# Substitutions in a minibinder for a Bacillaceae HTH-type transcriptional regulator

Target sequence: MNQHYEETKDQLITEFTKTIELFGLSTLESRLFAYLYITNEPKTLDEMSEALGKSKTAMSTNIRSLAHLNLVSQVWKKGVRRDMYKANSQLFKLFINFYMRKWIDSTTQQKENLEELVVEANKLNQSDEDTKEHTELILRIDDIMKFHDDLLVTFNELRKGVR

Starting binder: GKEKYMEIIKTLVKLIRIVKSQPFSKEPMNVEIANGAYFLGMMLYSEIKAEGEELTEEDLAVIKELKEVYNQ

This is the structural model for those sequences.
Amino acid sequence: MNQHYEETKDQLITEFTKTIELFGLSTLESRLFAYLYITNEPKTLDEMSEALGKSKTAMSTNIRSLAHLNLVSQVWKKGVRRDMYKANSQLFKLFINFYMRKWIDSTTQQKENLEELVVEANKLNQSDEDTKEHTELILRIDDIMKFHDDLLVTFNELRKGVR
Amino acid sequence: GKEKYMEIIKTLVKLIRIVKSQPFSKEPMNVEIANGAYFLGMMLYSEIKAEGEELTEEDLAVIKELKEVYNQ
């Protein structure tokens, strides 16, 4: 009875890790989060290290990454001097916050890169014969930048809707 | 509630439509956005069903649209 429960938990952690990896976390981040979420108990770095068969240093690095993404929180347990961590329980909010941070950062970077390319393209175009092709290129880049703006507006709508 | 989740799903449909409407819709980032938005929408739909809340014809049309826009 107890052994079947633990085997089922291990299988759930394995399958949930695959789901978490879909959202762009590393394999170890995904395994650590899946472990904390399925066990649903505060754990120390030592407990994480033993459960995953990885060093305490690797656990510390990955737990900080998960905390930065708001996927885990540090908790205090009476009588325990060591730092403990627990997965946040509202799964949808955890994933939407992860996606919004990642997608907003990437979209903003891509838009900034496009703005630099427009500046460079304008510096290189000094021929009257190239003016129509240059203008068409700039218009296409402007359309792509509008697409990125539409994404950012929509990402902000999602973030507000969640909270 | 259900109403808040449905508004989020509508916004996810809009997001998928935005990334799918571009000639560069196959770029890895746009594919990731479409996949993630669809997954999040289906998670919310699952949560609404698990809570046993009634879905209107309008709500079901939004879910149908989520699936359709993703499979374009």
């Amino acid at each position: 009875m107890n052994q079947h429960y633990e085997e089922t938990k291990d299988q759930l952690i394995t399958e949930f890790t695959k789901t978490i990896e879909l959202f762009g976390l590393s394999t170890l981040e995904s395994r650590l989060f899946a472990y904390l979420y399925i066990t649903n108990e505060p754990k120390t770095l030592d407990e994480m290290s033993e459960a995953l068969g990885k060093s305490k240093t690797a656990m510390s690095t990955n737990i900080r990454s998960l905390a930065h993404l708001n996927l885990v929180s540090q908790v205090w347990k009476k009588g325990v001097r060591r730092d403990m961590y627990k997965a946040n329980s509202q799964l949808f909010k955890l994933f939407i916050n992860f996606y919004m941070r990642k997608w907003i950062d990437s979209t903003t970077q891509q838009k900034e890169n496009l703005e630099e390319l427009v500046v460079e393209a304008n510096k290189l175009n000094q021929s009257d014969e190239d003016t129509k092709e240059h203008t068409e290129l700039i218009l296409r880049i402007d359309d792509i930048m509008k697409f990125h703006d539409d994404l950012l507006v929509t990402f902000n709508e999602l973030r507000k809707g969640v909270r | 509630g259900k109403e808040k989740y449905m508004e989020i799903i509508k916004t996810l449909v809009k997001l998928i439509r935005i990334v799918k409407s571009q000639p560069f819709s196959k770029e890895p980032m746009n594919v990731e956005i479409a996949n993630g938005a669809y997954f999040l929408g289906m998670m919310l739909y699952s949560e609404i069903k698990a809570e046993g809340e009634e879905l209107t014809e309008e709500d079901l049309a939004v879910i149908k649209e989520l699936k359709e826009v993703y499979n374009q």

All structures and binding outcomes here are computed, and none has been tested by experiment.

## Variant 1

The starting binder, as the current lead, receives Lys4Tyr in helix 1 and Glu32Trp and Leu40Trp in helix 2. Predicted binding is greatly reduced, and no reliable complex emerges. In the lead, Lys4 hydrogen-bonds to the backbone of target Val162, Glu32 forms a salt bridge with target Lys102, and Leu40 nestles among target Phe92, Phe95, Ile96 and Tyr99. Tryptophan cannot supply that salt bridge and may crowd the hydrophobic site.

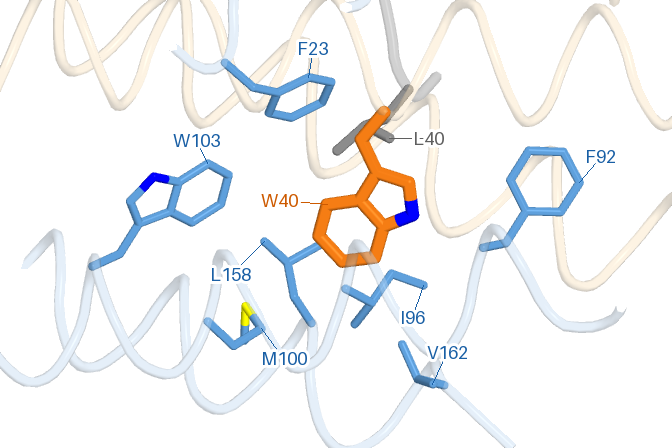
Leu40Trp near target Phe92, Ile96 and Trp103, with the old side chain gray, the new one orange and target residues blue. Here and below, any dashes link polar atoms that lie close in one sampled model; the text counts only contacts that most of the models share.

## Variant 2

Lys4Trp and Val19Tyr in helix 1, with Leu44Arg in helix 2, are expected to reduce affinity sharply. Trp4 loses the hydrogen bond to target Val162, and Tyr19 only grazes target Phe147, which valine contacted well. Arg44 still meets target Phe92, so the two poorly engaged rings are the more evident losses.

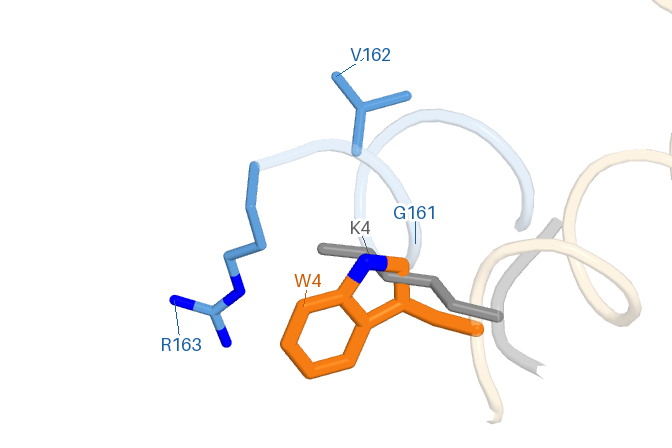
Lys4Trp beside target Gly161, Val162 and Arg163.

## Variant 3

With Phe24Leu in the loop and Met29Leu, Leu40Met and Met43Ala in helix 2, the design is expected to be a weaker binder. Leu24 loses target Ile144, Leu29 loses target Trp103, and Met40 loses target Phe95. Ala43 no longer reaches target Phe92 or Phe95. Thinner hydrophobic packing probably explains the decline.

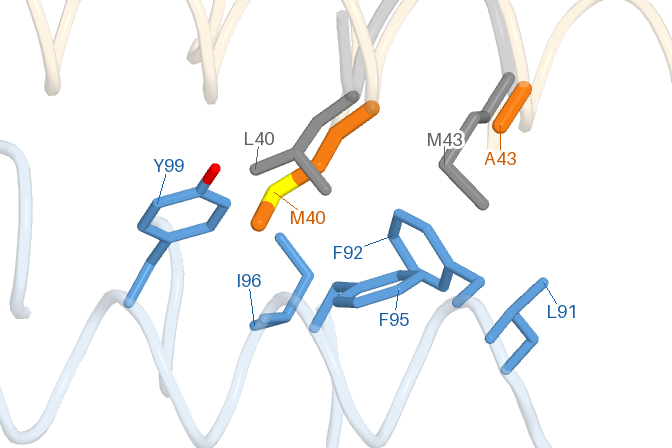
Leu40Met and Met43Ala near target Phe92, Phe95 and Ile96.

## Variant 4

Met29Phe, Glu32Asp and Phe39Tyr, all in helix 2, leave predicted binding essentially unchanged, so the lead stays. Phe29 trades target Trp103 for Thr107 and Gln110, while Tyr39 shifts from target Phe95 to Phe23. Asp32 keeps the salt bridge to target Lys102 and adds a hydrogen bond to Trp103. Gains and losses appear to balance.

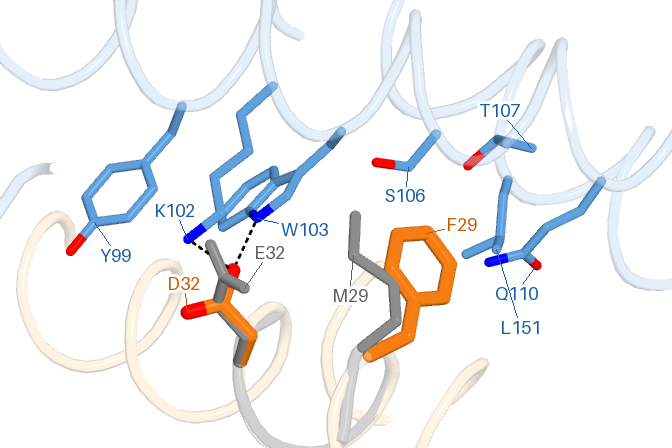
Met29Phe and Glu32Asp near target Lys102, Trp103 and Ser106.

## Variant 5

Phe24Met, Glu32Tyr, Gly36Met and Met43Ala together are expected to reduce affinity severely. The binder cannot be placed with confidence. The salt-bridging acid is gone, as are the ring that met target Phe147 and the methionine that met target Phe92 and Phe95. Gly36, in helix 2, lies just beside target Tyr99 and Trp103, where methionine may lack room.

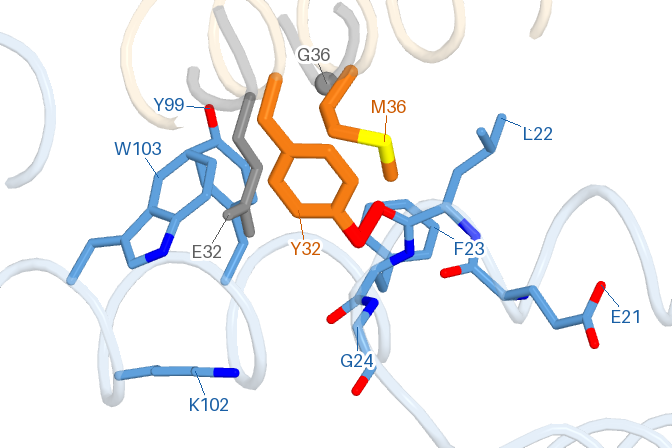
Glu32Tyr and Gly36Met near target Tyr99, Lys102 and Trp103.

## Variant 6

This variant combines Lys14Gly, Ile18Val and Val19Ile in helix 1 with Leu40Met. Predicted binding is strongly reduced, leaving the binding mode uncertain. Glycine removes a salt bridge to target Glu157 and tends to destabilize helices. Valine shortens a side chain that reached target Phe147, Asp150 and Leu151. Even conservative substitutions may add up, though their shares cannot be separated.

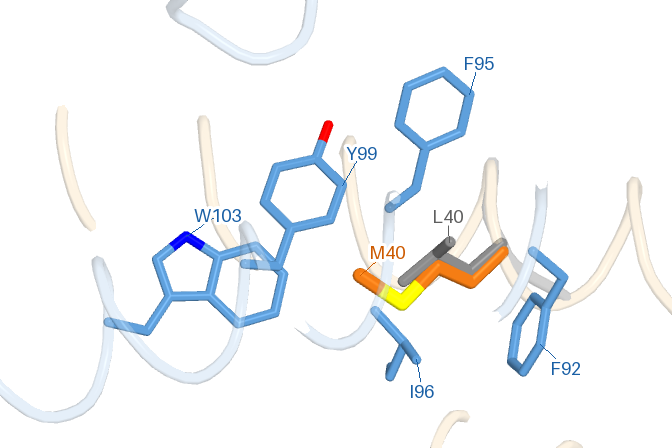
Leu40Met near target Phe92, Phe95 and Tyr99, with the variant superimposed on the earlier design's pose.

## Variant 7

Lys4Asp, Leu12Val, Met29Tyr and Ile33Phe give what is expected to be a much weaker binder, with no dependable bound arrangement. In the lead, helix 1 residue Leu12 touches target Leu158, and helix 2 residue Ile33 rests against target Trp103 and Phe155. Valine may fall short at the first site, while a rigid ring may overfill the second.

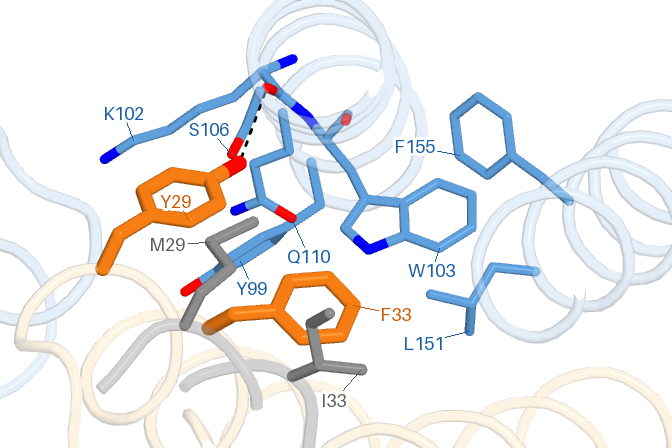
Met29Tyr and Ile33Phe near target Trp103, Ser106 and Phe155.

## Variant 8

After Leu12Met, Ala37Lys and Phe39Met, predicted binding is greatly reduced and the complex is poorly defined. Flexible methionines replace the residues that met target Leu158 and Phe95. Ala37, in helix 2, sits at the edge of target Trp103, so lysine may push a long, charged side chain into nonpolar surroundings.

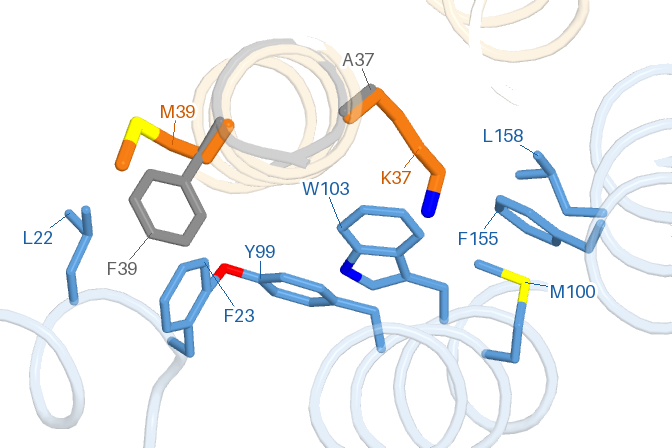
Phe39Met and Ala37Lys near target Phe23, Tyr99 and Trp103, with the variant superimposed on the earlier design's pose.

## Variant 9

Leu15Lys, Val19Asp and Met43Phe are expected to reduce affinity drastically. No trustworthy complex is obtained. In the lead, Leu15 of helix 1 fits against target Trp103, Thr154 and Phe155, and Val19 against target Phe147. Burying charges there would strip them of water, a likely cost whatever the bulkier Phe43 does.

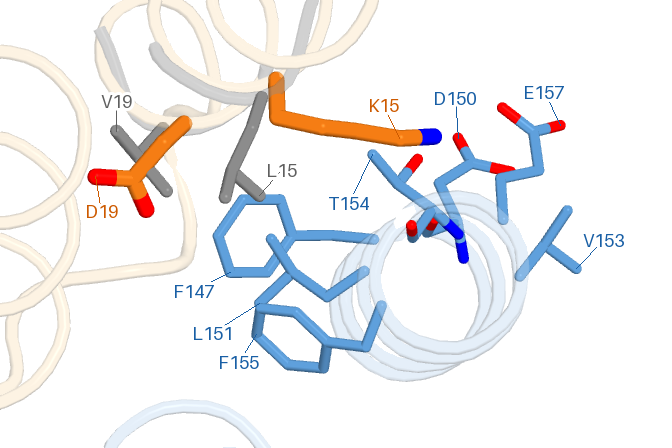
Leu15Lys and Val19Asp near target Phe147, Thr154 and Phe155, with the variant superimposed on the earlier design's pose.

## Variant 10

Carrying Lys4Arg, Ile33Tyr and Leu40Met, the design is expected to be a far weaker binder. Arg4 finds the backbone of target Arg163, and Tyr33 adds contact with target Leu151 and a hydrogen bond to Thr107. However, Met40 loses target Phe92, Phe95 and Tyr99, while binder Leu15, Ile18 and Val19 lose hydrophobic contacts. The ring may gain its partners by displacing helix 1.

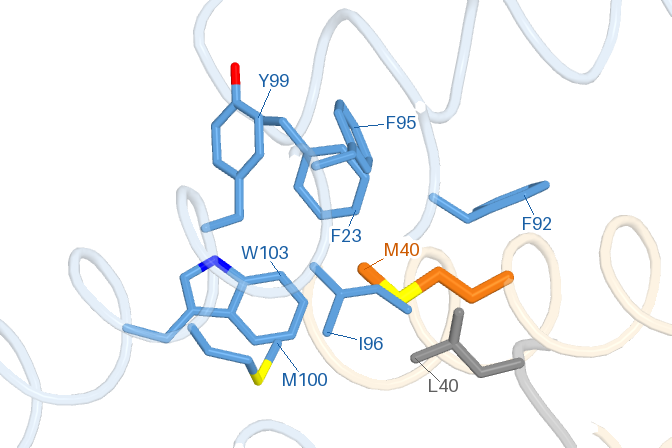
Leu40Met near target Phe92, Ile96 and Trp103.

## Variant 11

Lys14Glu, Leu15His, Ile33Phe and Phe39Met are introduced together. Predicted binding is sharply reduced, and the binder's placement is unresolved. Glu14 would face target Glu157, turning attraction into repulsion. His15 and Phe33 put a polar ring and a bulky one where aliphatic residues met target Trp103 and Phe155.

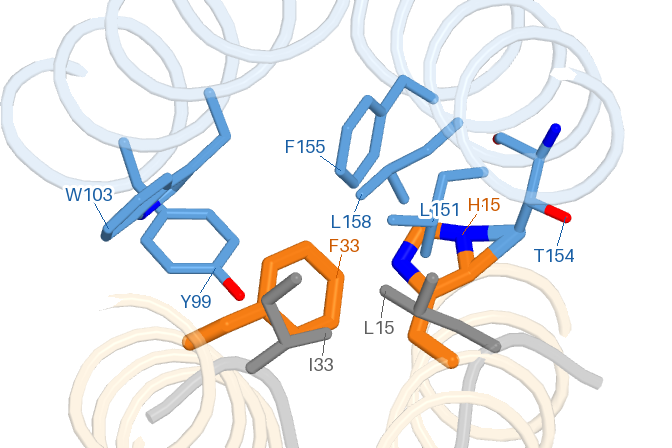
Leu15His and Ile33Phe near target Trp103, Thr154 and Phe155.

## Variant 12

Thr11Leu and Ser21Gly in helix 1, with Asn30Leu and Lys49Ile in helix 2, are expected to enhance affinity. Leu11 keeps target Leu158 and also reaches Glu157, while Leu30 offers target Phe147 a nonpolar partner. Unlike the disengaged lysine, Ile49 meets target Thr8 and Leu12, and its backbone hydrogen-bonds to target Tyr5. Position 21 makes no stable contact either way. Broader hydrophobic coverage is a plausible cause, and this variant becomes the current lead.

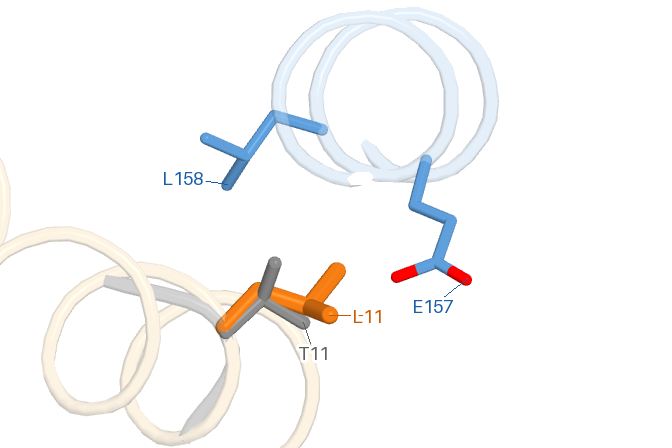
Thr11Leu beside target Glu157 and Leu158, with the old binder superimposed on the new pose.

## Variant 13

With Leu12Phe, Ser46Phe and the reversion Ile49Lys, predicted binding is about unchanged, and the lead is retained. Phe12 extends from target Leu158 to Phe92 and Ile96. In helix 2, Phe46 keeps target Leu12 and trades Tyr37 for Glu15 and Phe16. These gains may offset the loss of target Tyr5 and Thr8 by Lys49.

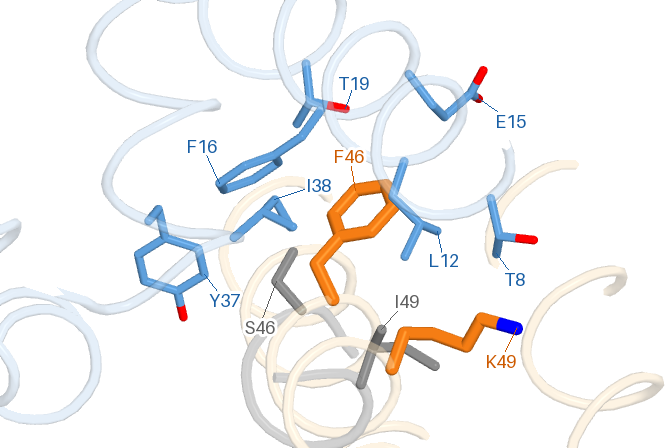
Ser46Phe and Ile49Lys near target Thr8, Leu12 and Phe16.

## Variant 14

Leu11Glu, together with Leu40Ile, Glu47Gln and Ala50Pro in helix 2, is expected to reduce affinity greatly. The model gives no credible complex. Glu11 brings negative charge beside target Glu157, Ile40 alters the branching at a closely surrounded site, and proline can disrupt the helix. Gln47 could in principle preserve glutamate's hydrogen bond to target Tyr37.

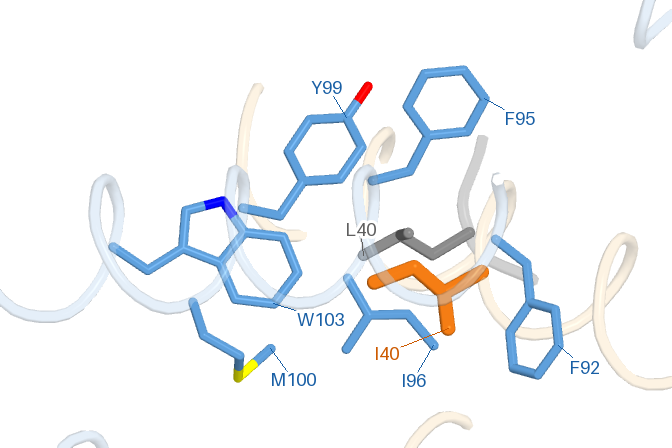
Leu40Ile among target Phe92, Phe95, Ile96 and Tyr99.

## Variant 15

Glu32Ile, Phe39Gly, Glu47Ile and Ala50Ile yield what is expected to be a much weaker binder. In the current lead, Phe39 spans target Phe16, Thr19, Phe23 and Phe95, a site glycine leaves nearly empty. Ile32 forfeits the polar bonds to target Lys102 and Trp103, and Ile47 loses the hydrogen bond to target Tyr37. Firmer contact between Ile50 and target Ile38 apparently cannot compensate.

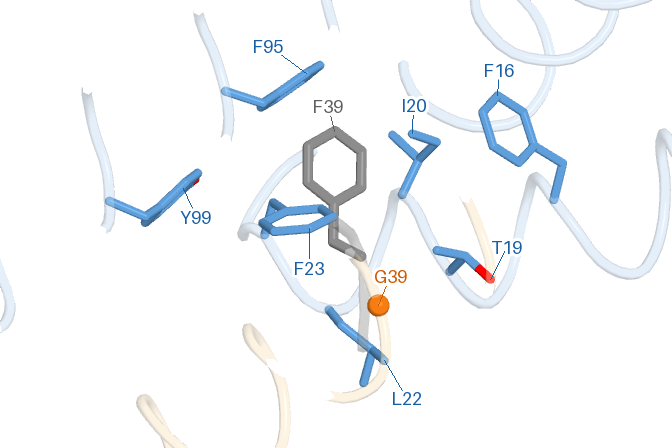
Phe39Gly near target Phe16, Thr19, Phe23 and Phe95.

## Variant 16

The substitutions are Phe39Tyr, Leu40Phe and Ser46Arg, and predicted binding is heavily reduced. Tyr39 and Arg46 both disengage, the latter leaving target Leu12 and Tyr37, while Phe40 loses target Phe95 and Tyr99. Since Tyr39 was tolerated in variant 4, the larger residues at 40 and 46 may be what prevents helix 2 from seating.

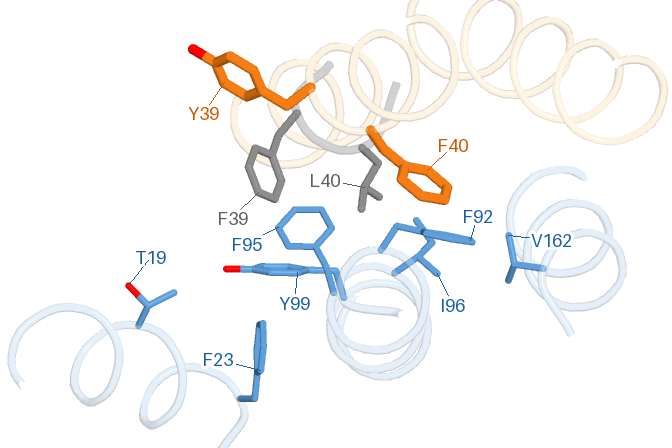
Leu40Phe and Phe39Tyr near target Phe23, Phe92 and Phe95.

## Variant 17

When Val19Ile and Glu32Asp join Glu51Lys in helix 2, predicted binding is improved, and the variant becomes the current lead. Ile19 makes firm contact with target Leu151, which valine only brushed. The shorter Asp32 preserves the bonds to target Lys102 and Trp103, and binder Ile33 regains target Phe155. Position 51 has no stable contact before or after. A closer fit may be responsible, but Ile19 and Asp32 each appeared earlier in variants that brought no gain, so context seems to matter.

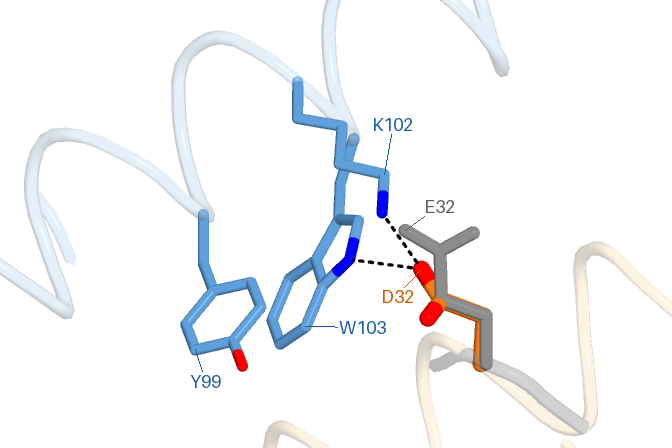
Glu32Asp beside target Tyr99, Lys102 and Trp103.

## Variant 18

Ile8Pro in helix 1, with Leu30Asp and Glu47Thr, leaves predicted binding effectively unchanged, so none is carried forward. Pro8 exchanges target Phe92 and Gly161 for Val162, Asp30 largely withdraws from target Phe147, and Thr47 keeps the hydrogen bond to target Tyr37. New hydrophobic contacts from binder Leu15, Ile18 and Ile19 may cover the losses.

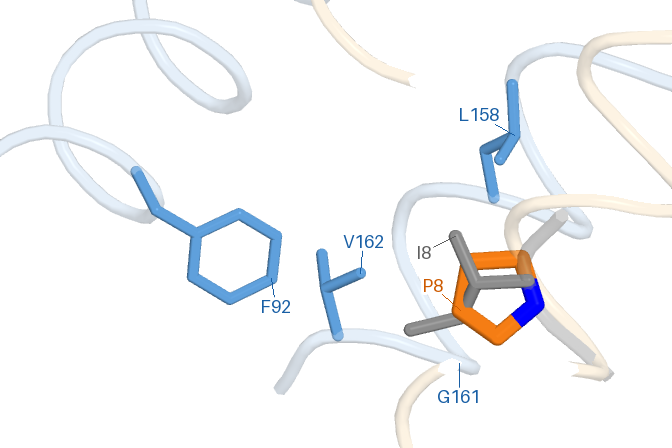
Ile8Pro near target Phe92, Gly161 and Val162.

## The final design

Variant 17 is the best overall and is expected to be a much stronger binder than the starting design, with a confidently modelled interface. It carries Thr11Leu, Val19Ile, Ser21Gly, Asn30Leu, Glu32Asp, Lys49Ile and Glu51Lys.

Final binder: GKEKYMEIIKLLVKLIRIIKGQPFSKEPMLVDIANGAYFLGMMLYSEIIAKGEELTEEDLAVIKELKEVYNQ

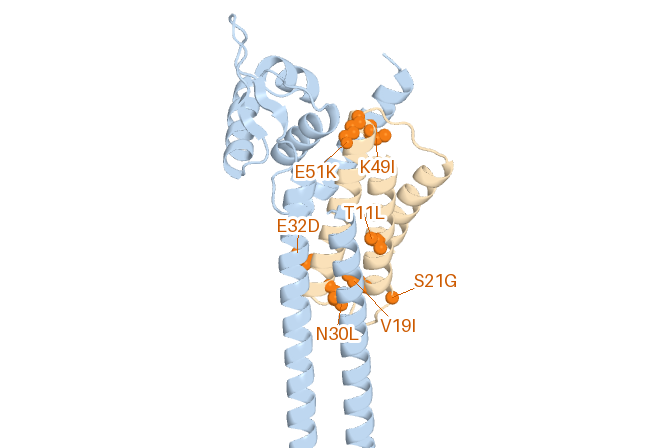
The final complex, with the target pale blue, the binder pale orange and side chains that differ from the start as orange spheres.

## What the target wants

Every substitution was tested in combination, so individual preferences are inferences. The predictions favor a broad hydrophobic face. On binder helix 2, Phe39, Leu40 and Met43 cover the aromatic surface around target Phe16, Phe92, Phe95 and Tyr99. Position 39 appears to need a ring, and every variant replacing Leu40 or Met43 has reduced predicted binding. Aliphatic Leu15 and Ile33 suit target Trp103 and Phe155. Nonpolar binder residues at 11, 18, 19 and 24 cover target Leu158, Leu151 and Phe147. Leu30 and Ile49 add coverage but seem replaceable.

The favored polar partners are a lysine at binder position 14 for target Glu157, an acid at 32 for target Lys102, and a hydrogen-bonding side chain at 47 for target Tyr37.

The predictions argue against charges at binder positions 15 and 19, acids facing target Glu157, rings at 33 or 40, long side chains at 36 or 37, and truncation at 39 or 43. Variants replacing binder Lys4 also fare poorly, although the final contacts do not explain why. Extra bulk appears best tolerated at binder positions 12, 29 and 46, where phenylalanine finds new partners.